The surface this minibinder covered ran along an exposed β-strand of the probable metallophosphoesterase YsnB, across a patch of leucines, and out to charged helices on either side.

Our target had this sequence: MNVLIISDSHGLEEELQTIAKRHEAEVDLMIHCGDSELETRHPALEPYAVVKGNCDFAGDFKDELLLTAGSRKILVTHGHLHGIKQTLLNVYYRAEELGADVICFGHSHIAGSEVLRGKLMINPGSIRLPRVRRTESYAILTLENDAATVRFYDQAGNEIEDLQNRVTL

The 63-residue binder began as: SSEREALRRLDAAIASFKGPVIIPSIERVRRGDRDFYIITVRPARRRRGDRPPREIEFEIEIR

Computed backbone of the complex, before any changes:
Amino acid sequence: MNVLIISDSHGLEEELQTIAKRHEAEVDLMIHCGDSELETRHPALEPYAVVKGNCDFAGDFKDELLLTAGSRKILVTHGHLHGIKQTLLNVYYRAEELGADVICFGHSHIAGSEVLRGKLMINPGSIRLPRVRRTESYAILTLENDAATVRFYDQAGNEIEDLQNRVTL
Amino acid sequence: SSEREALRRLDAAIASFKGPVIIPSIERVRRGDRDFYIITVRPARRRRGDRPPREIEFEIEIR
């Protein structure tokens, strides 16, 4: 199962559609971790399941979404309500309450993934305003039984290979 | 947690769904002396351009 993960697009429109079309044949789900700054029914968001970020003042986006992928659950949230710039523990405990093994979030604009107490934490970075790295990014999560692989791509669709992470869940 | 248990019971109810499922809301409600989770689900869209599937609600009683 393949999940496209994008975040912190801050008003981008065509870029969201281009990325969705690029991967539509290979992914089962597309999610946006918030700060789209678009109205809820904007056509550029149509391919994505979208959560509310701290810069999203209009619309009726949910603060979180839960996804099923076989026997696994994925928590999607922007992270601003959980203080992810200070700690991952609050979002970790929310995932514990829901039985989620994977957490996708944004807010910091810092692309990366890590395992925290057996949960895979994924930030796709920002497709517009990257931090730490200067490259705009999004991610694709591949779930295969007990294995998870996170791959990161620049806006042109070239893999950022040093960010790739393979873990057992 | 009681949310985790309700979600495990939901897995059985949605086992016949094709592909992944999106769960946009989980609400706890009390009706008299009984507690329920109202869990809203929708199937994930697999093709661009398909009409959005309707949301479906499940009620799961908490003991």

All structures and binding outcomes here were computer predictions, based on how a model rated each interface.

At the start, binder Val21 and Ile23 formed backbone hydrogen bonds with target Thr68 and Leu66, strand against strand. The binder's first helix faced target Lys73, Arg94 and Leu98, and a loop reached target Glu46. Each design added mutations to the best binder so far, the parent sequence.

The first design, E3L+V21I+P24T, scored level with the parent sequence, which stayed. Binder Leu3 gave up glutamate's salt bridge to target Arg94 and lay against Glu97. Binder Ile21 kept its hydrogen bonds, and Thr24 settled on target Leu65. Gains and losses may have cancelled.

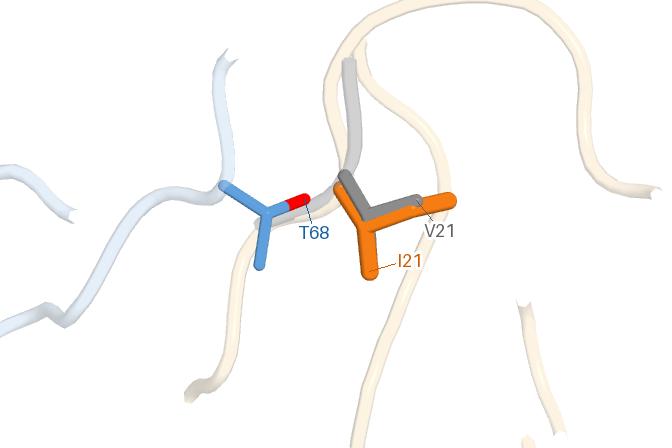
V21I is shown beside target Thr68, with the old side chain gray, the new one orange and the target blue. The close-ups each come from a single predicted structure, whose polar contacts are dashed; the text goes by what most predictions agree on, which may be fewer bonds.

With A12S+V21I+I23V+P24T, the modelled interface was about as good as before, and nothing was kept. Binder position 12 had no lasting contact either way. Ile21 and Val23 preserved the pairing with target Thr68 and Leu66, plausibly because both β-branched residues suit a strand.

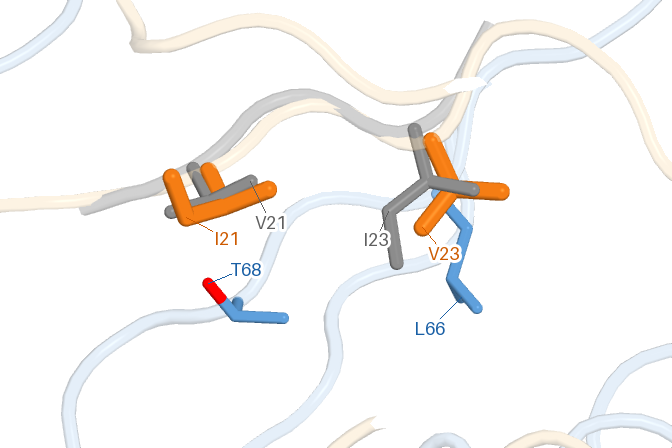
V21I+I23V is shown with target Leu66 and Thr68.

E3N+R48L+G49I+D50L scored far below the parent sequence. The binder could not be placed reliably, so its contacts offered no explanation. Asn3 lacked the charge that had paired with target Arg94, while the three loop residues replaced had only grazed the target.

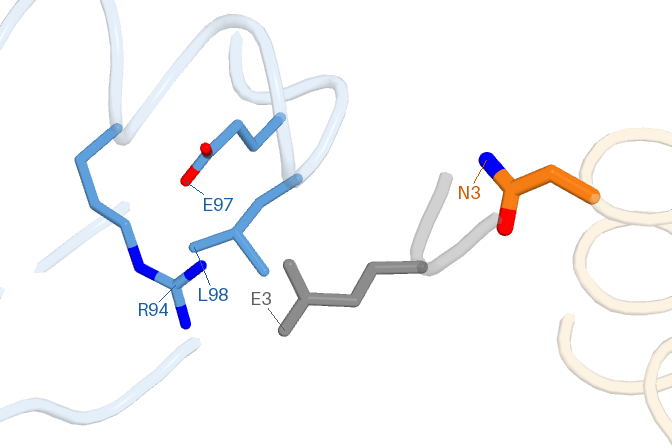
E3N is laid onto the earlier pose, near target Arg94, Glu97 and Leu98.

Next came I14T+V21I+R48L, and the modelled interface improved. Binder Arg48 had only brushed the surface, whereas Leu48 nestled against target Ala20, Glu24 and Pro47, whose carbon atoms could accommodate a nonpolar side chain. Binder Thr14 made no stable contact, and Ile21 retained its backbone pairing. The loop packing seemed the likeliest cause, though it was not isolated. All three mutations entered the parent sequence.

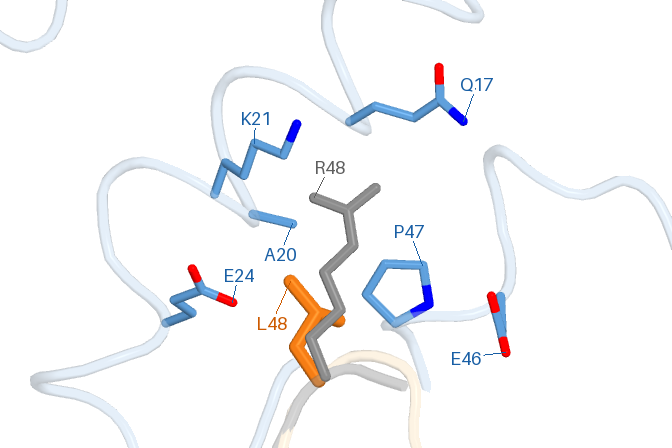
R48L is shown among target Gln17, Ala20, Lys21, Glu24, Glu46 and Pro47.

Under R4A+L7M+D11R+I21F, the modelled interface deteriorated sharply, leaving no trustworthy arrangement. Binder Arg4 had rested against target Gly99, and binder Asp11 had formed a salt bridge with target Lys73. Arginine at 11 would have set two positive charges together, one possible cause among several.

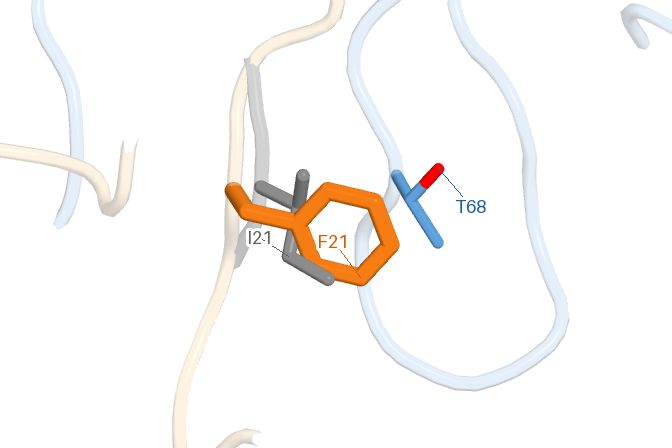
I21F is shown next to target Thr68.

E3L+K18G+P24T scored about even with the parent sequence and was set aside. Again binder Leu3 lost the bridge to target Arg94 while binder Thr24 met target Leu65, and position 18 stayed clear of the target. That bridge looked dispensable, perhaps because removing Glu3 also relieved repulsion from target Glu97.

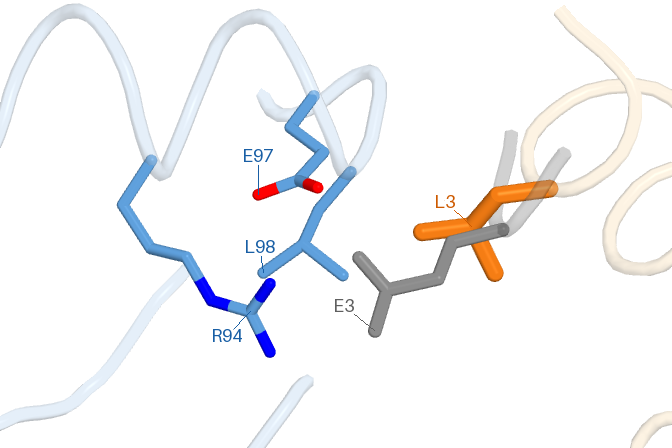
E3L is shown with target Arg94, Glu97 and Leu98.

The design R4Q+I21Y+R45H scored far below the parent sequence. Binder Arg45 had held target Glu46 through a salt bridge and a hydrogen bond to its backbone. The shorter, mostly neutral histidine made neither, and nearby Leu48 lost part of its packing. Binder Gln4 let go of target Glu97 and Gly99, although Tyr21 preserved the strand pairing.

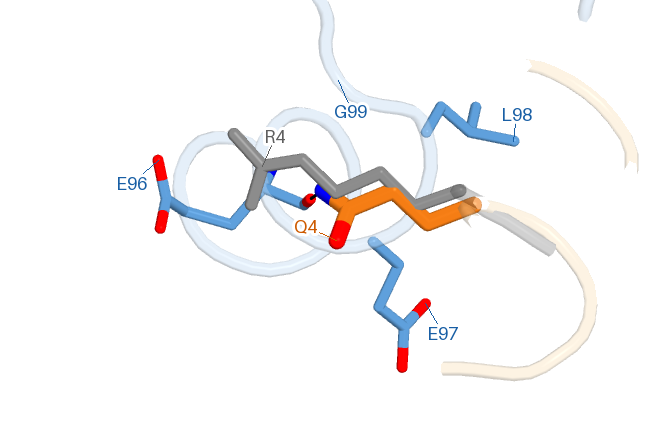
R4Q is shown against target Glu96, Glu97, Leu98 and Gly99.

D11Q+P20Y+R45I made the modelled interface deteriorate severely, and no dependable placement emerged. The charges that had paired with target Lys73 and Glu46 were both gone. A bulky tyrosine also replaced binder Pro20, whose compact ring had fitted against target Met1 and Leu29. Any of these could have mattered.

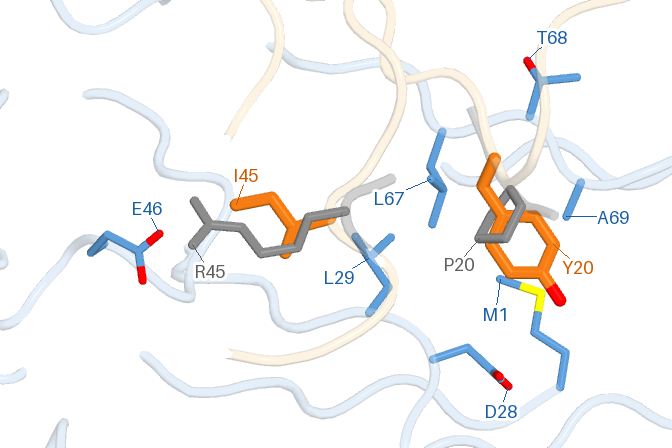
P20Y+R45I is shown with target residues including Met1, Leu29 and Glu46.

P20L+R42Y+R45N also scored far below the parent sequence, with its position on the target uncertain. Binder Arg42 had merely skimmed target Ala49, so the likelier costs were losing the rigid ring of Pro20 and the charge of Arg45.

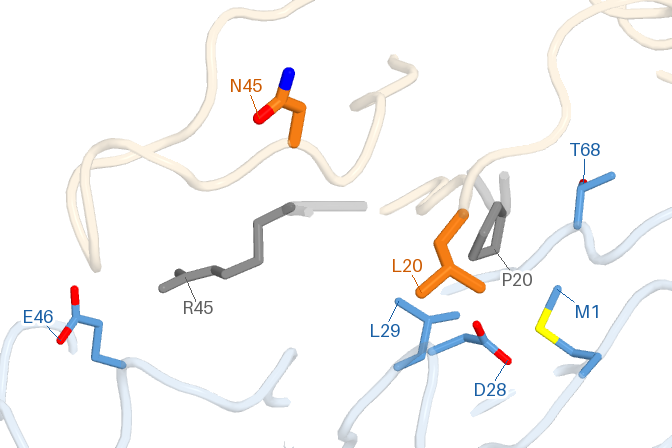
P20L+R45N is superimposed on the earlier pose, near target Met1, Leu29 and Glu46.

With R42E+A44V+R45E, the modelled interface deteriorated. Binder Val44 gained packing against target Leu29, but neither new glutamate held a contact, and binder Leu48 came off its patch. Repulsion between binder Glu45 and target Glu46 may have displaced the loop.

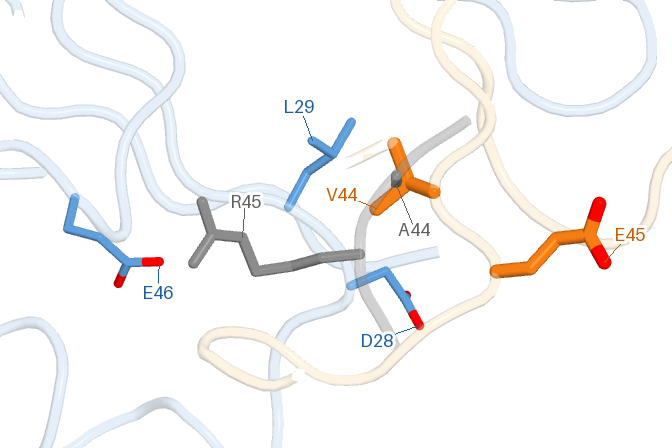
A44V+R45E is shown with target Asp28, Leu29 and Glu46.

E3D+P20V+L48F scored a long way below the parent sequence. Binder Asp3 still bridged to target Arg94 but no longer reached Leu98. Binder Val20 kept target Met1 and lost Leu29, while binder Phe48 retained only target Glu24. Packing had thinned at every mutated site, suggesting that shape mattered even when charge or hydrophobicity was conserved.

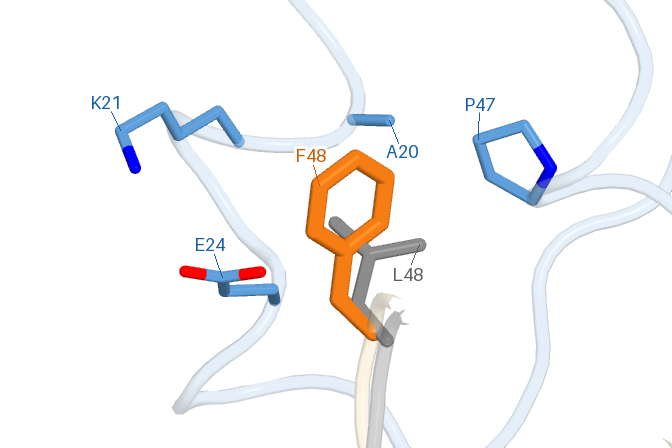
L48F is shown among target Ala20, Lys21, Glu24 and Pro47.

For L7M+P20A+I21F+L48S, the modelled interface deteriorated greatly. Binder Ser48 exchanged leucine's packing for a hydrogen bond to target Glu46. Yet binder Met7, Ala20 and Phe21 all kept their partners, so the contacts explained the size of the drop poorly.

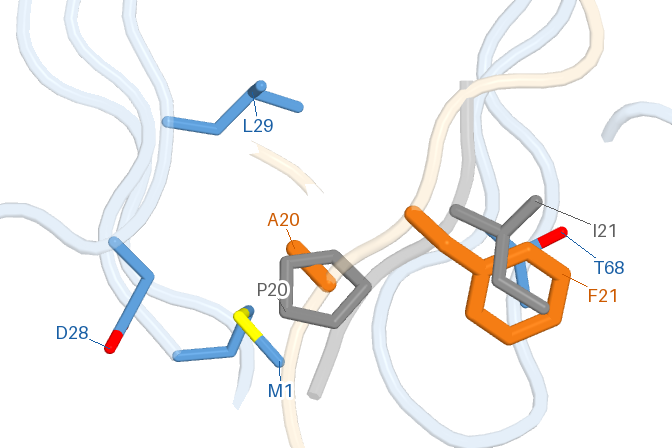
P20A+I21F is shown with target Met1, Asp28, Leu29 and Thr68.

P24V+R45P+L48S scored far below the parent sequence. Binder Val24 picked up target Leu65, but uncharged Pro45 lost the hold on target Glu46, and the small Ser48 touched only target Glu24. A weakened binder loop probably outweighed the added packing.

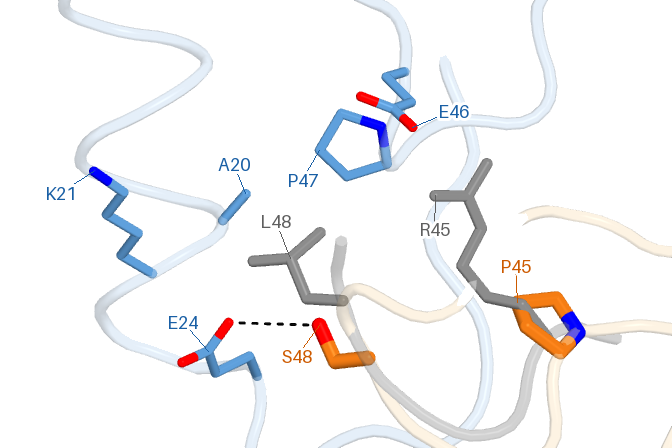
R45P+L48S is shown near target Ala20, Lys21, Glu24, Glu46 and Pro47.

L7V+V41F+R42Y+G49R scored above the parent sequence and replaced it. Binder Val7 lay against target Leu66 and Lys73, where leucine had met Leu66 and Leu98, and binder Arg4 now covered target Leu98. Binder Phe41 made no lasting contact, while Tyr42 and Arg49 only grazed the target. The helix may have seated better, but no single mutation could be credited.

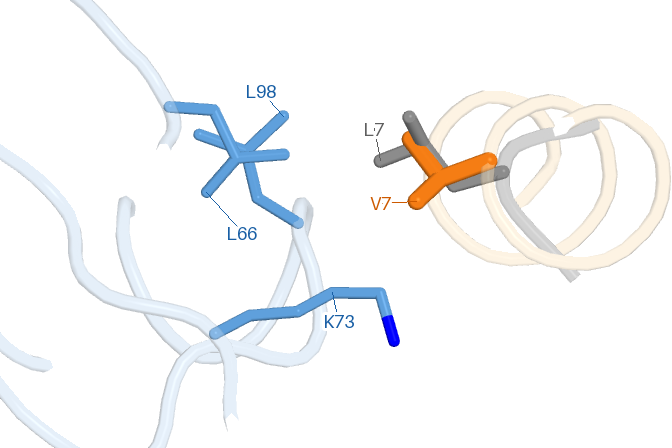
L7V is shown with target Leu66, Lys73 and Leu98.

With D11R+P20A+I21F+P24V, the modelled interface deteriorated steeply. Binder Arg11 traded the salt bridge with target Lys73 for a hydrogen bond to the backbone of target Gly70. Binder Ala20 lost target Leu29, and binder Phe21 kept its hydrogen bonds to target Thr68 without the packing. Binder Val24 only brushed target Lys62, where proline had rested. Charge and fit both seemed to suffer.

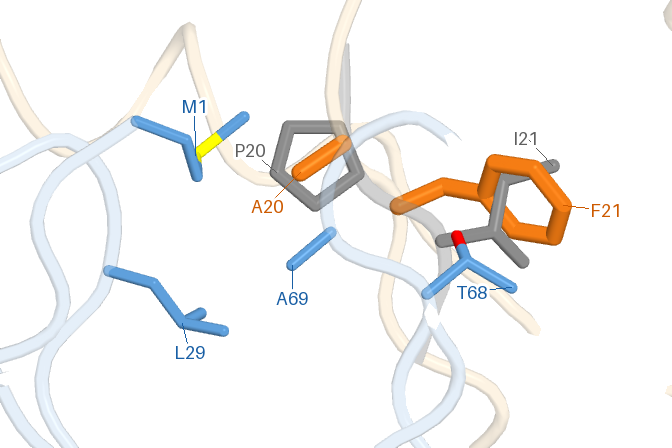
P20A+I21F is shown beside target Met1, Leu29, Thr68 and Ala69.

E3L+I23V+D50G scored below the parent sequence. Binder Leu3 lay against target Glu97 and Leu98 without the Arg94 bridge, and binder Ser1 and Ile21 lost hydrogen bonding. Val23 kept its contacts, and Gly50 hardly reached the target. E3L and I23V had each been tolerated alongside P24T, so its absence, the new glycine or the changed parent sequence might have made the difference.

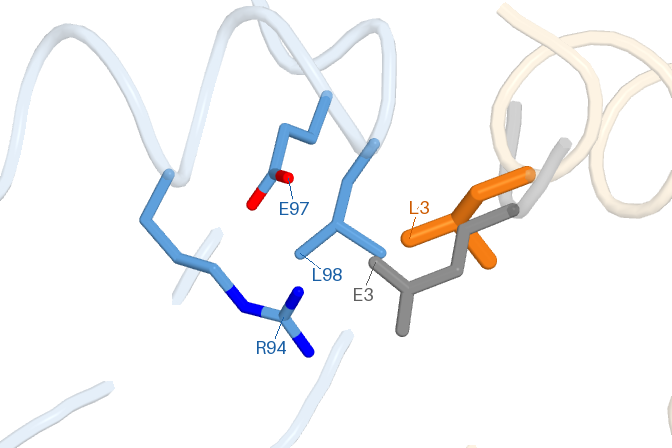
E3L is shown facing target Arg94, Glu97 and Leu98.

The best design therefore carried L7V+I14T+V21I+V41F+R42Y+R48L+G49R. It scored far above the start, with a confidently predicted interface, and it read: SSEREAVRRLDAATASFKGPIIIPSIERVRRGDRDFYIITFYPARRRLRDRPPREIEFEIEIR

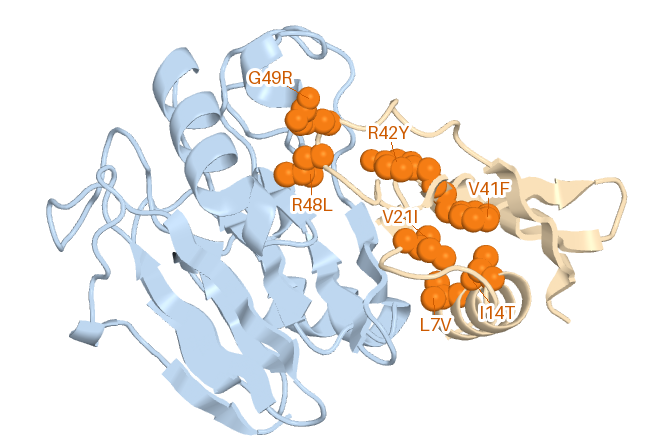
The whole complex is shown with the target pale blue, the binder pale orange and the mutated side chains as orange spheres.

So what did this target want? The predictions favored a binder strand paired with target Leu66 and Thr68, with β-branched residues at 21 and 23, Ile22 on the target's leucines, and Pro20 against target Met1 and Leu29. In the binder's helix, they favored a compact aliphatic residue at 7, Arg4 against target residues 96 to 99, and Asp11 opposite target Lys73. Binder Glu3 appeared more negotiable. In the loop, they favored Arg45 reaching target Glu46 and Leu48 packed near target Glu24.

They disfavored designs that replaced binder Pro20 or Arg45, removed the negative charge at 11, put an aromatic ring at 21, or swapped Leu48 for serine or phenylalanine. Because those mutations always came with others, each preference remained an inference about predicted binding.